# Antibody Fv variants against a HIT family protein

A loop tyrosine marks the site on this target, a HIT family protein. The site also includes hydrophobic helix residues, a polar threonine-asparagine loop and another loop bearing a glutamate. All structures and binding outcomes described here were computed by a prediction model, and none was measured.

Target sequence: MNDCIFCKIIKGDIPSYTVYENDDVKAFLDTNPNADGHVLVVPKTHYENLFDTPDEMLTKMIDTIKTEIYPLLKEKLHVDGLTICQNNFHGQEVKHFHIHLIPRYKQDAFKCTFDESQVHPVADTYEKLKD

Starting Fv: VH: EVQLVQSGAEVKKPGSSVKVSCKASGGSFSKSSISWVRQAPGQGLEWMGGINIYLDYPNYAQKFQGRVTITADESTSTAYMELSSLRSEDTAVYYCARSTQVGVIGAVYFESWGQGTLVTVSS VL: NFMLTQPHSVSESPGKTVTISCTRSSGDIGNRNVYWYQQRPGSAPTTVIYRNDRRPSGVPDRFSGSIDSSSNSASLTISGLKTEDEADYYCQSGGYQNLALVFGGGTKLTVL

Structure prediction before any mutation:
């Protein structure tokens, strides 16, 4: 908590490129962006991951994205689409819940990387889930 | 093209301080970051810290926290690094490096490098 | 904090291919971009790879970069080696939350 960089940004101890802020939510640009307008949306209360975050806060965050942040990106950056992702546990570097907003532009070369060697036949995976 | 020109070589005594300048030309100085990277003789590159000029926010490597001060003067497009309480192991070439990838708490990589400034610390 | 480990030296003949590895000690290598710098003796470093696998203008396409998540490492590959490629090579990546930048120890490439 005291070592959380997002908490420091929320308190103003570390500056940010803030794009939107209200009493519950702060949104600022990612310092390692995947696209122009890559925004991080964080709750001002420290929750570690999706499963630790109250439903009421999730609703406020999604509402803020829909009504304030995406319209701003559309108006100012003319984004063609929006990829939203959120990492939990493995793949989550900052243990303060945050949603990535990654604008999409026509003709972009957006790619995901994955390790096919760890992917098994779908039927085998399904059988594990049924039990 | 962006060019970074550093101040000349210095010879210092242990316990003193050194202040190296880095003057940028070309590009937008205010929308960039300047970092300082040193290289002791025969050794690798070591990041010391940098400054986000737009936000006026310096960030320092933990090893140098308390001994290094990094500043920028937008009116002269010049960044400075001051290292205090010098020891013989601070003998190195000190490089400034610039990035237009302006992170909040530091540069992410370096697009342009200064020519280097040799600082020799000896009695 | 984390370390980036590179082999101390590599050598190979002109025209051949060499690969220089850069292994991250903690945290996923894929969470932060990896950058590669070339430093010829007596000169400042220059960037040869940025954002894992991209080349700045003026860098020959025989320089390439890659990421291997399974070994938590990055690689710089130089094909068609030329004597002018003889230099020190450093990988670099960002620390946790970009609080610090870390360089690898450097690799001396000898072209024999």
């Amino acid at each position: 908590m005291n070592d959380c960089i997002f908490c420091k940004i929320i308190k103003g101890d570390i500056p940010s490129y803030t794009v939107y802020e209200n009493d519950d939510v702060k949104a600022f640009l990612d310092t390692n962006p995947n696209a122009d307008g890559h925004v991080l949306v964080v709750p001002k209360t420290h929750y570690e991951n999706l499963f630790d975050t109250p439903d009421e806060m999730l609703t406020k965050m999604i509402d803020t994205i829909k009504t304030e942040i995406y319209p701003l990106l559309k108006e100012k950056l003319h984004v063609d689409g929006l990829t939203i992702c959120q990492n939990n546990f493995h793949g989550q570097e900052v243990k303060h819940f945050h949603i990535h907003l990654i604008p999409r532009y026509k003709q972009d070369a957006f790619k995901c990387t994955f390790d096919e060697s760890q992917v098994h036949p779908v039927a085998d995976t399904y059988e594990k889930l049924k039990d | 093209e962006v060019q970074l020109v550093q101040s000349g070589a210095e010879v210092k005594k242990p316990g003193s301080s050194v202040k190296v300048s880095c003057k940028a030309s070309g590009g937008s100085f205010s929308k960039s970051s300047i970092s300082w990277v040193r290289q002791a003789p025969g050794q690798g590159l070591e990041w010391m810290g940098g400054i986000n000029i737009y936000l006026d926010y310096p960030n320092y490597a933990q090893k140098f926290q308390g001994r290094v001060t990094i500043t920028a003067d937008e009116s002269t497009s010049t960044a400075y690094m001051e290292l205090s309480s010098l020891r013989s192991e601070d003998t190195a070439v000190y490089y400034c490096a610039r990035s237009t990838q302006v992170g909040v708490i530091g540069a992410v990589y370096f697009e342009s490098w200064g020519q280097g400034t040799l600082v020799t610390v000896s009695s | 904090n984390f370390m980036l480990t590179q082999p101390h030296s590599v050598s190979e003949s002109p025209g051949k291919t060499v690969t220089i590895s850069c292994t991250r000690s903690s945290g996923d290598i894929g969470n932060r971009n990896v950058y590669w710098y070339q430093q010829r003796p007596g000169s400042a470093p220059t960037t040869v790879i940025y954002r894992n696998d991209r080349r700045p203008s003026g860098v020959p396409d025989r320089f390439s970069g890659s990421i291997d998540s399974s070994s938590n490492s990055a690689s710089l590959t130089i094909s068609g080696l030329k004597t002018e490629d003889e230099a020190d090579y450093y990988c670099q990546s960002g620390g946790y939350q970009n609080l610090a930048l870390v360089f690898g120890g450097g690799t001396k490439l000898t072209v024999l």

Binder residues carry H: for the heavy chain or L: for the light chain, and unprefixed residues belong to the target. Numbering is sequential along each chain and follows no antibody scheme.

In the starting model, CDR-H2 covered Ile14, Pro15 and Tyr17, CDR-H3 lay against Thr31, and the light chain reached Ile5, Thr31, Asn32, Glu93 and Val94. Each variant was made from, and compared with, the best design so far, called the baseline.

## 1. H:Y54W

The predicted effect of H:Y54W was to weaken binding. H:Tyr54 in CDR-H2 had packed against Tyr17, whereas the tryptophan variant could not be placed on the target with confidence. The larger indole may have fitted poorly where a single ring had sat. The starting design remained the baseline.

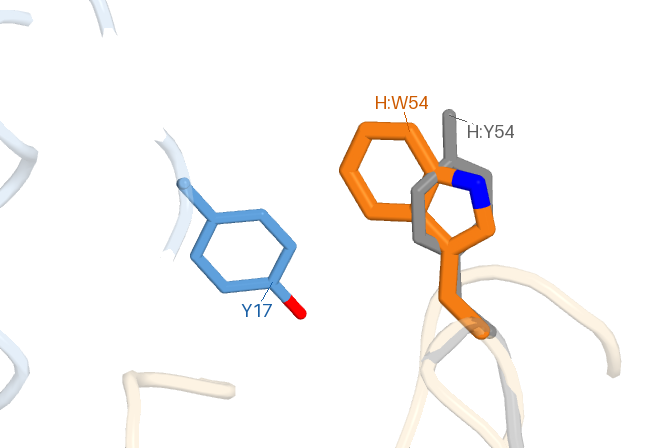
H:Y54W is shown beside Tyr17, with the old side chain in gray, the new one in orange and the target residue in blue. Each close-up shows one of several predicted models, with close polar atoms joined by dashes; a bond that most other predictions lack is treated as absent in the text.

## 2. H:N52D

Once H:N52D was introduced, the modelled interaction with the target strengthened. Both asparagine and aspartate at this CDR-H2 position hydrogen-bonded to Tyr17, but a carboxylate is plausibly the better acceptor for a phenolic hydroxyl. Elsewhere, L:Asp28 gained a hydrogen bond to His90 and L:Asn31 began to pack against Gly91, so the benefit may not have been purely local. The edit was carried forward.

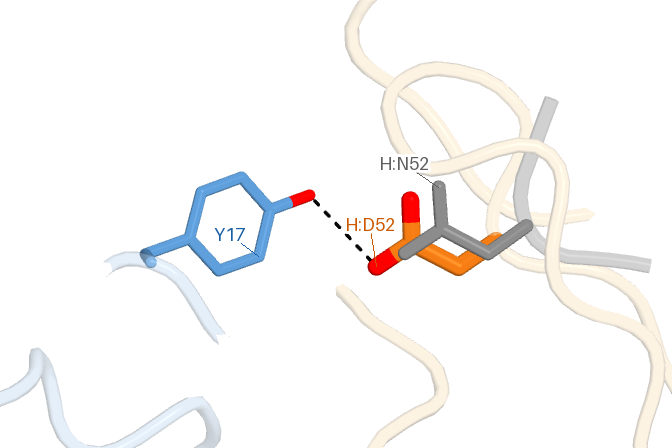
H:N52D is shown with target residue Tyr17.

## 3. H:L55Y + H:V104Y + H:I105P + L:L99A

With H:L55Y + H:V104Y + H:I105P + L:L99A, the Fv ranked far below the baseline in predicted binding. H:Leu55 had covered Pro15, Ser16 and Tyr17, H:Val104 had rested on Ile5 and Ile9, and L:Leu99 had also met Ile5. The backbones of H:Val104 and H:Ile105 in CDR-H3 had hydrogen-bonded to Thr31.

No reliable binding arrangement emerged for the variant, and it was dropped. Crowding by the tyrosines, a backbone constrained by proline and lost packing at the alanine were all possible causes, but their effects could not be separated.

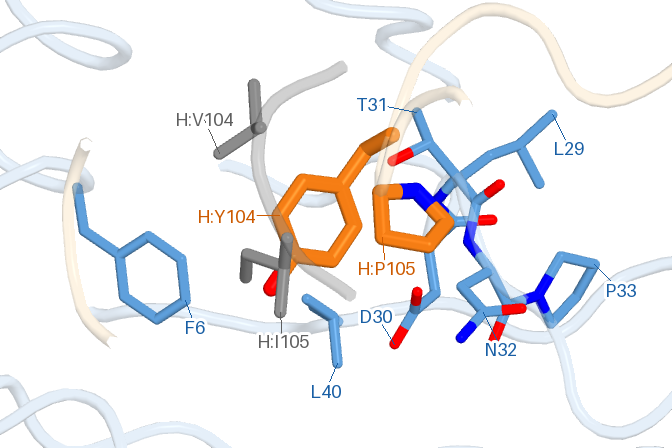
H:V104Y + H:I105P is overlaid on the earlier design's pose, near target residues including Phe6, Thr31, Asn32 and Pro33.

## 4. H:Y57S + L:D28Y + L:R32N + L:Y96H

Against the target, the H:Y57S + L:D28Y + L:R32N + L:Y96H variant was predicted to perform far worse than the baseline. Beforehand, H:Tyr57 had packed against Ile14 and Pro15, and L:Asp28 had hydrogen-bonded to His90. L:Tyr96 had leaned on Glu93, which L:Arg32 only grazed.

The variant's position on the target was too uncertain to assign new contacts. Because the edits altered both hydrophobic packing and polar contacts, no single one could be blamed. None was kept from this variant.

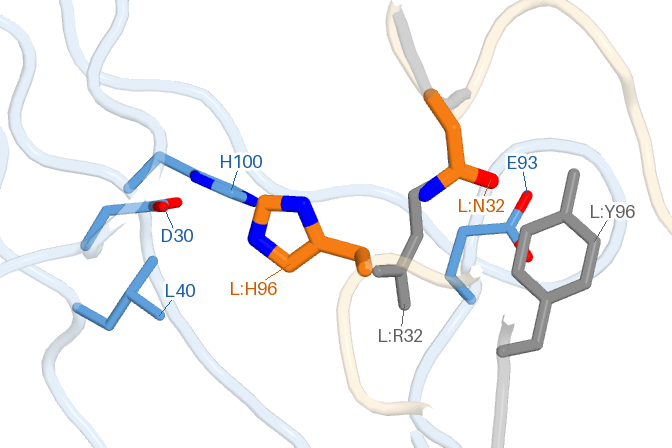
L:Y96H + L:R32N is overlaid on the earlier design's pose, with Asp30, Leu40, Glu93 and His100.

## 5. H:Y57V

What H:Y57V did to predicted binding was weaken it greatly. The edit removed the CDR-H2 ring that had lain on Ile14 and Pro15, and no trustworthy complex was obtained. Aromatic faces pack well against proline, and a short, β-branched valine probably could not supply the same surface. The tyrosine was retained.

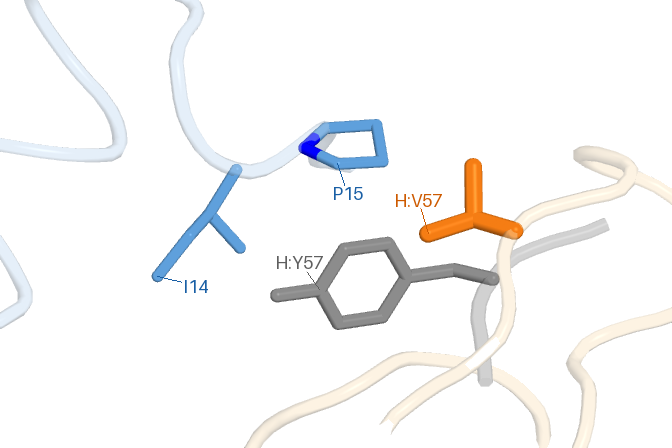
H:Y57V is shown with Ile14 and Pro15.

## 6. L:R51Y

Once L:R51Y was introduced, the computed interaction weakened. L:Arg51 in CDR-L2 had hydrogen-bonded to the backbone of Pro33, whereas tyrosine only brushed target Asn32. Packing was also lost between H:Leu55 and Ser16, H:Val104 and Ile5, and L:Asn31 and Gly91. A long, flexible donor seemed better suited to reaching the backbone carbonyl than a rigid ring, and arginine stayed.

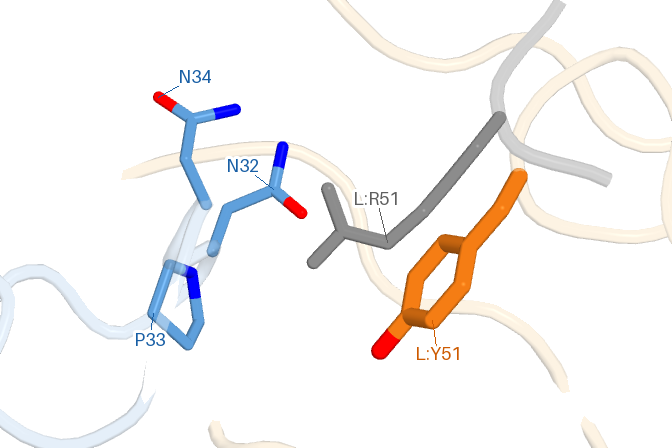
L:R51Y is shown with target residues Asn32, Pro33 and Asn34.

## 7. H:G103L

With H:G103L, the Fv was predicted to rank far below the baseline as a binder. H:Gly103 in CDR-H3 had made only marginal contact with Thr31, yet the leucine variant had no dependable placement. So faint a contact did not explain the loss. The loop may need the backbone angles or small size of glycine, which was kept.

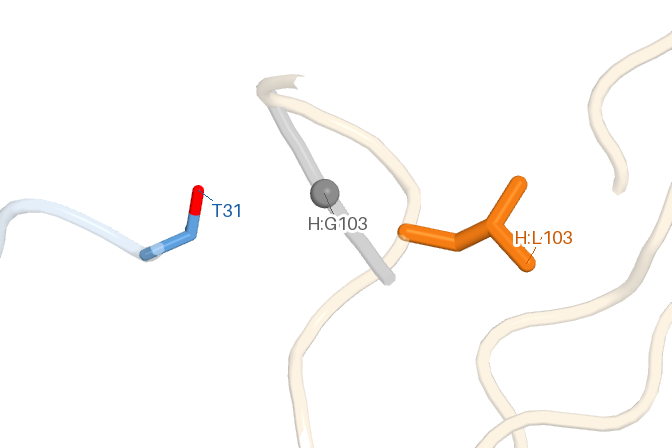
H:G103L is shown beside Thr31.

## 8. H:V102G

Against the target, the H:V102G variant performed better than the baseline in the predictions. H:Val102 in CDR-H3 had made no consistent target contact, and glycine only skimmed Thr31, while H:Val104 lost its packing against Ile5. These contacts did not account for the gain, although removing a branched side chain may have eased strain in the loop. The edit joined H:N52D in the baseline.

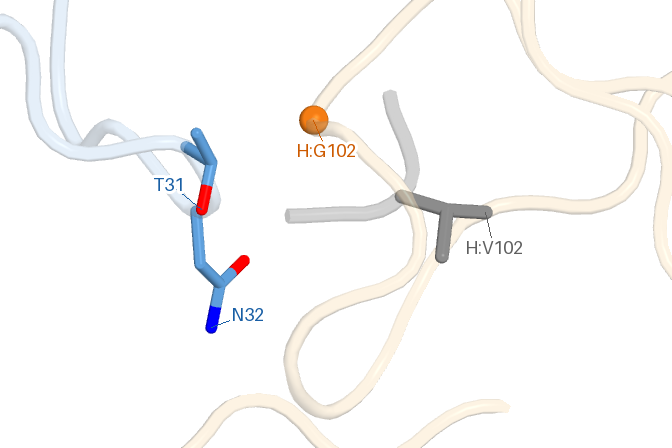
H:V102G is shown with Thr31 and Asn32 of the target, with the old binder overlaid on the new pose.

## 9. L:N31F + L:R32N + L:N33P + L:G95S

The predicted effect of L:N31F + L:R32N + L:N33P + L:G95S was to strengthen binding. In CDR-L1, L:Asn31 had packed against Gly91 and hydrogen-bonded to its backbone, whereas L:Phe31 lay across Gly91, Gln92 and Glu93. The packing and salt bridge between L:Arg32 and Glu93 gave way to a hydrogen bond from L:Asn32. L:Pro33 kept only faint contact with target Asn32, to which L:Asn33 had hydrogen-bonded. In CDR-L3, L:Ser95 formed a hydrogen bond to Glu93, which glycine had scarcely reached.

Elsewhere, the backbone of H:Ala107 gained a hydrogen bond to target Asn32, and L:Gln97 bonded to the backbone of Asp3. L:Tyr96 gained packing against Ile5 and lost it against Val94. Broader cover of the glutamate loop, with neutral donors around Glu93, may have outweighed the lost bonds, but no edit could be credited alone. All four were carried forward.

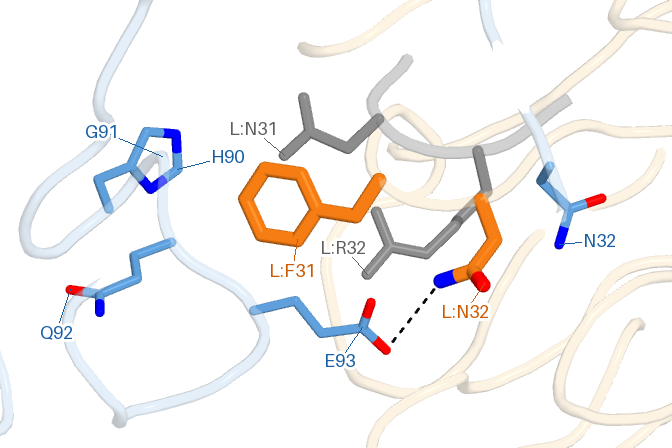
L:N31F + L:R32N is shown with target Asn32 and residues His90 to Glu93.

## 10. L:L99E

Once L:L99E was introduced, the predicted strength of the interaction stayed about the same. L:Leu99 in CDR-L3 had packed against Ile5 and Ile14. Glutamate kept the Ile5 contact, lost Ile14 and formed a salt bridge with Lys8, while L:Gln97 gained packing against Glu93. The new contacts may have roughly repaid the lost hydrophobic one. The baseline kept leucine.

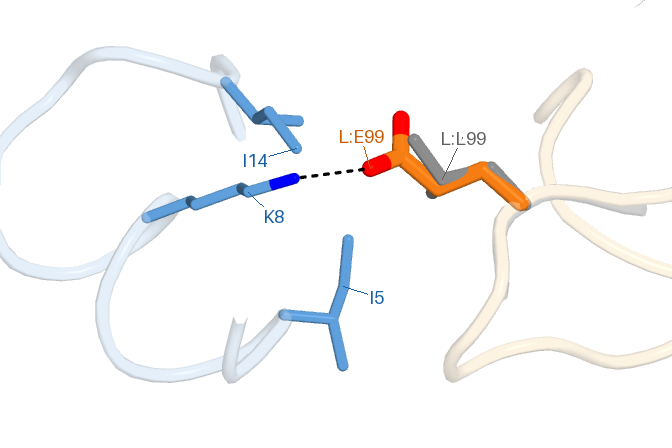
L:L99E is shown with Ile5, Lys8 and Ile14.

## 11. H:Y57I

With H:Y57I, the Fv ranked far below the baseline in computed binding. Tyrosine had covered Ile14 and Pro15, but isoleucine reached only Pro15. The backbone hydrogen bond from H:Ala107 to target Asn32 also disappeared, as did the packing of L:Tyr96 against Phe6. Together with the valine result, this suggested that hydrophobicity was insufficient here without the reach and flat face of a ring. The edit was discarded.

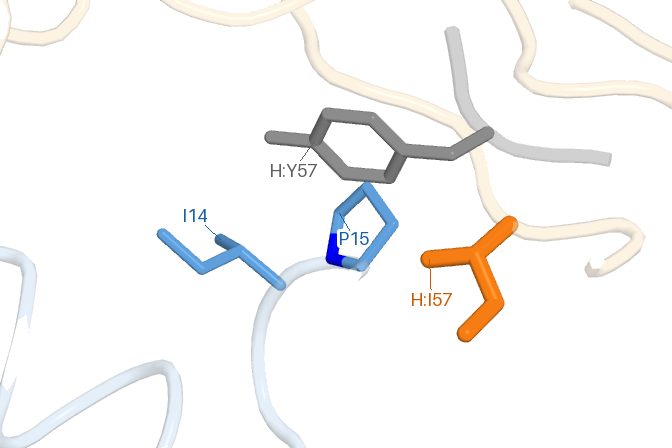
H:Y57I is shown beside Ile14 and Pro15.

## 12. L:S95D

Against the target, the L:S95D variant was predicted to perform worse than the baseline. L:Ser95 had hydrogen-bonded to Glu93, whereas aspartate held no stable target contact, plausibly because the carboxylates repelled each other.

Other contacts shifted as well. H:Ile105 and L:Tyr96 left Ile5, and H:Ala107 lost its bond to target Asn32. H:Val104 gained packing against Ile14, and new hydrogen bonds joined the backbones of H:Gly102 and Thr31 and linked L:Tyr96 to target Asn32. These gains apparently did not compensate, and serine stayed.

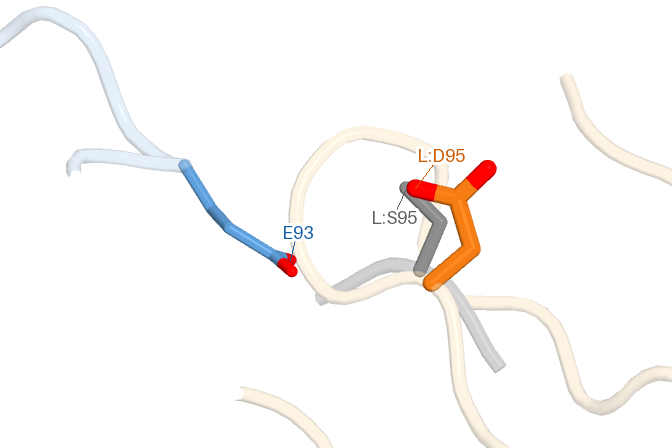
L:S95D is shown with Glu93.

## 13. H:G103P

What H:G103P did to modelled binding was weaken it. Proline packed against Tyr17 and Thr31, where glycine had only grazed Thr31, while H:Asp52 lost its packing against Tyr17. More contact at this position therefore brought no advantage. As with leucine, the result was consistent with a need for a small, flexible residue in CDR-H3, and glycine remained.

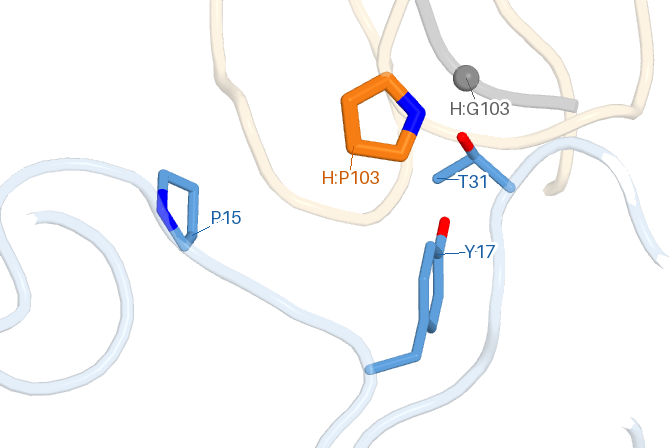
H:G103P is shown with Pro15, Tyr17 and Thr31.

## 14. H:L55N

Once H:L55N was introduced, the predicted interaction weakened. Leucine had spanned Pro15, Ser16 and Tyr17, but asparagine met only Pro15. H:Asp52 also lost its hydrogen bond and packing with Tyr17, and H:Ile105 left Ile5. The nonpolar leucine probably helped seat CDR-H2 along this target loop, and it was retained.

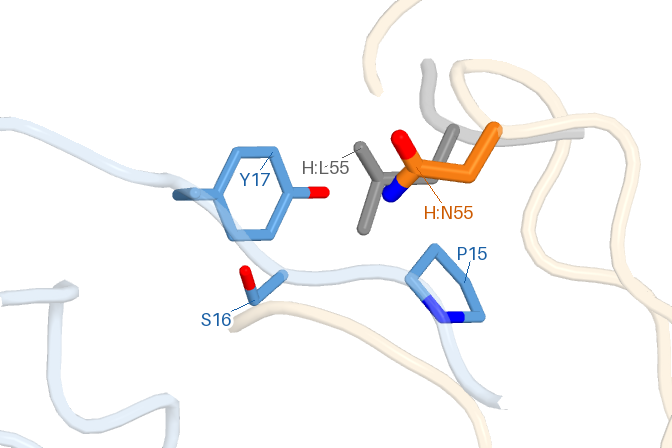
H:L55N is shown with Pro15, Ser16 and Tyr17.

## 15. L:Y35N

With L:Y35N, the Fv was predicted to rank alongside the baseline as a binder. L:Tyr35 in CDR-L1 had only brushed target Asn32, and asparagine made no lasting contact. H:Gln101 gained packing against Pro33, and the H:Gly102 backbone gained hydrogen bonding to Thr31. Meanwhile, H:Asp52 lost packing against Tyr17, H:Ile105 left Ile5, and H:Ala107 lost its bond to target Asn32. The position appeared peripheral, with the indirect changes roughly balanced, and the edit was not adopted.

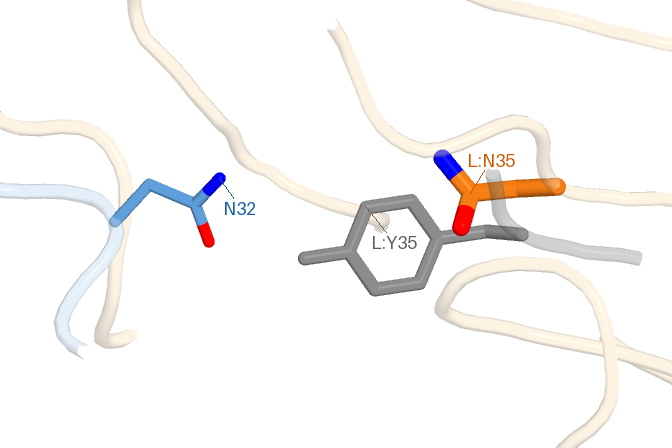
L:Y35N is shown beside target Asn32.

## 16. L:Y96F

Against the target, the L:Y96F variant performed on par with the baseline in the predictions. L:Tyr96 in CDR-L3 had packed against Ile5 and Phe6 and hydrogen-bonded through its backbone to Glu93. Phenylalanine kept that packing and added Val94, but the hydrogen bond was lost, as were those from L:Ser95 to Glu93 and H:Ala107 to target Asn32. The hydroxyl seemed dispensable, with hydrophobic contact perhaps offsetting the polar losses. The baseline was unchanged.

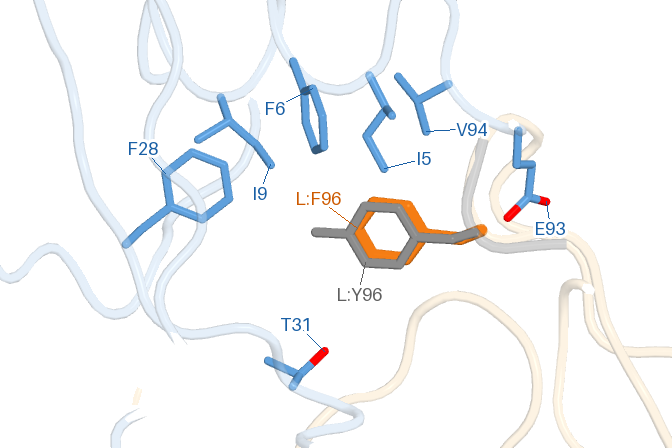
L:Y96F is shown among target residues including Ile5, Phe6, Glu93 and Val94.

## 17. H:Y54F

The predicted effect of H:Y54F was to leave binding about as it was. Phenylalanine packed against Tyr17, as tyrosine had. Taken with the tryptophan result, this suggested that ring size mattered more than the hydroxyl. Tyrosine was kept.

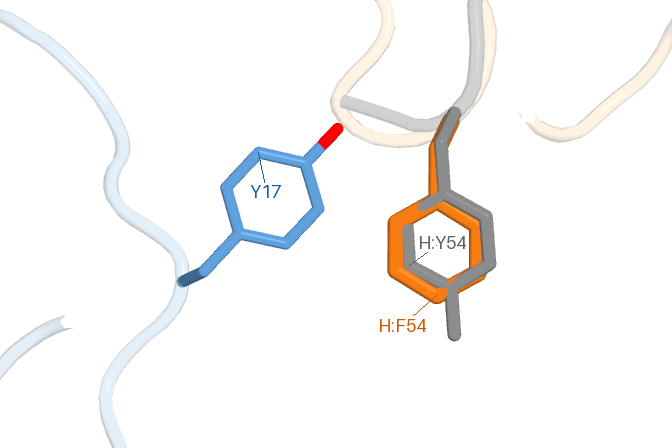
H:Y54F is shown with Tyr17.

## The final design and what the target favors

The best design was variant 9, which carried H:N52D + H:V102G + L:N31F + L:R32N + L:N33P + L:G95S. It ranked far above the start in predicted binding, and its interface was modelled with confidence.

Final Fv: VH: EVQLVQSGAEVKKPGSSVKVSCKASGGSFSKSSISWVRQAPGQGLEWMGGIDIYLDYPNYAQKFQGRVTITADESTSTAYMELSSLRSEDTAVYYCARSTQGGVIGAVYFESWGQGTLVTVSS VL: NFMLTQPHSVSESPGKTVTISCTRSSGDIGFNPVYWYQQRPGSAPTTVIYRNDRRPSGVPDRFSGSIDSSSNSASLTISGLKTEDEADYYCQSGSYQNLALVFGGGTKLTVL

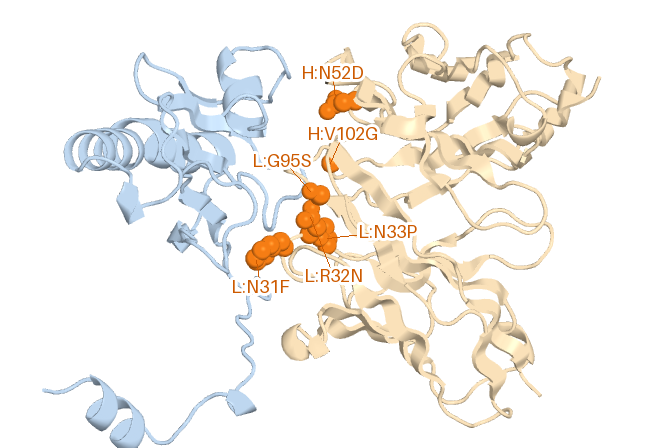
The whole final complex is shown with the target in pale blue, the binder in pale orange and the side chains that differ from the start as orange spheres.

Along the target loop from Ile14 to Tyr17, the predictions favored a closely fitted CDR-H2. This comprised an acceptor for Tyr17 at H:Asp52, a single aromatic ring at H:54, a nonpolar side chain at H:Leu55, and H:Tyr57 over Ile14 and Pro15. Near Thr31, they favored glycine at H:102 and H:103, along with the long donor L:Arg51 for the Pro33 backbone.

Around Glu93, the preferred set combined aromatic L:Phe31 with the neutral donors L:Asn32 and L:Ser95, introduced together with L:Pro33. The helix surface at Ile5 and Phe6 took hydrophobic packing from H:Ile105, L:Leu99 and either tyrosine or phenylalanine at L:96. Glutamate was tolerated at L:99, within reach of Lys8, as was asparagine at L:35.

Among single edits, the predictions weighed most heavily against β-branched aliphatic residues at H:57 and leucine at H:103. They also disfavored proline at H:103, tryptophan at H:54, asparagine at H:55, tyrosine at L:51 and a negative charge at L:95 beside Glu93.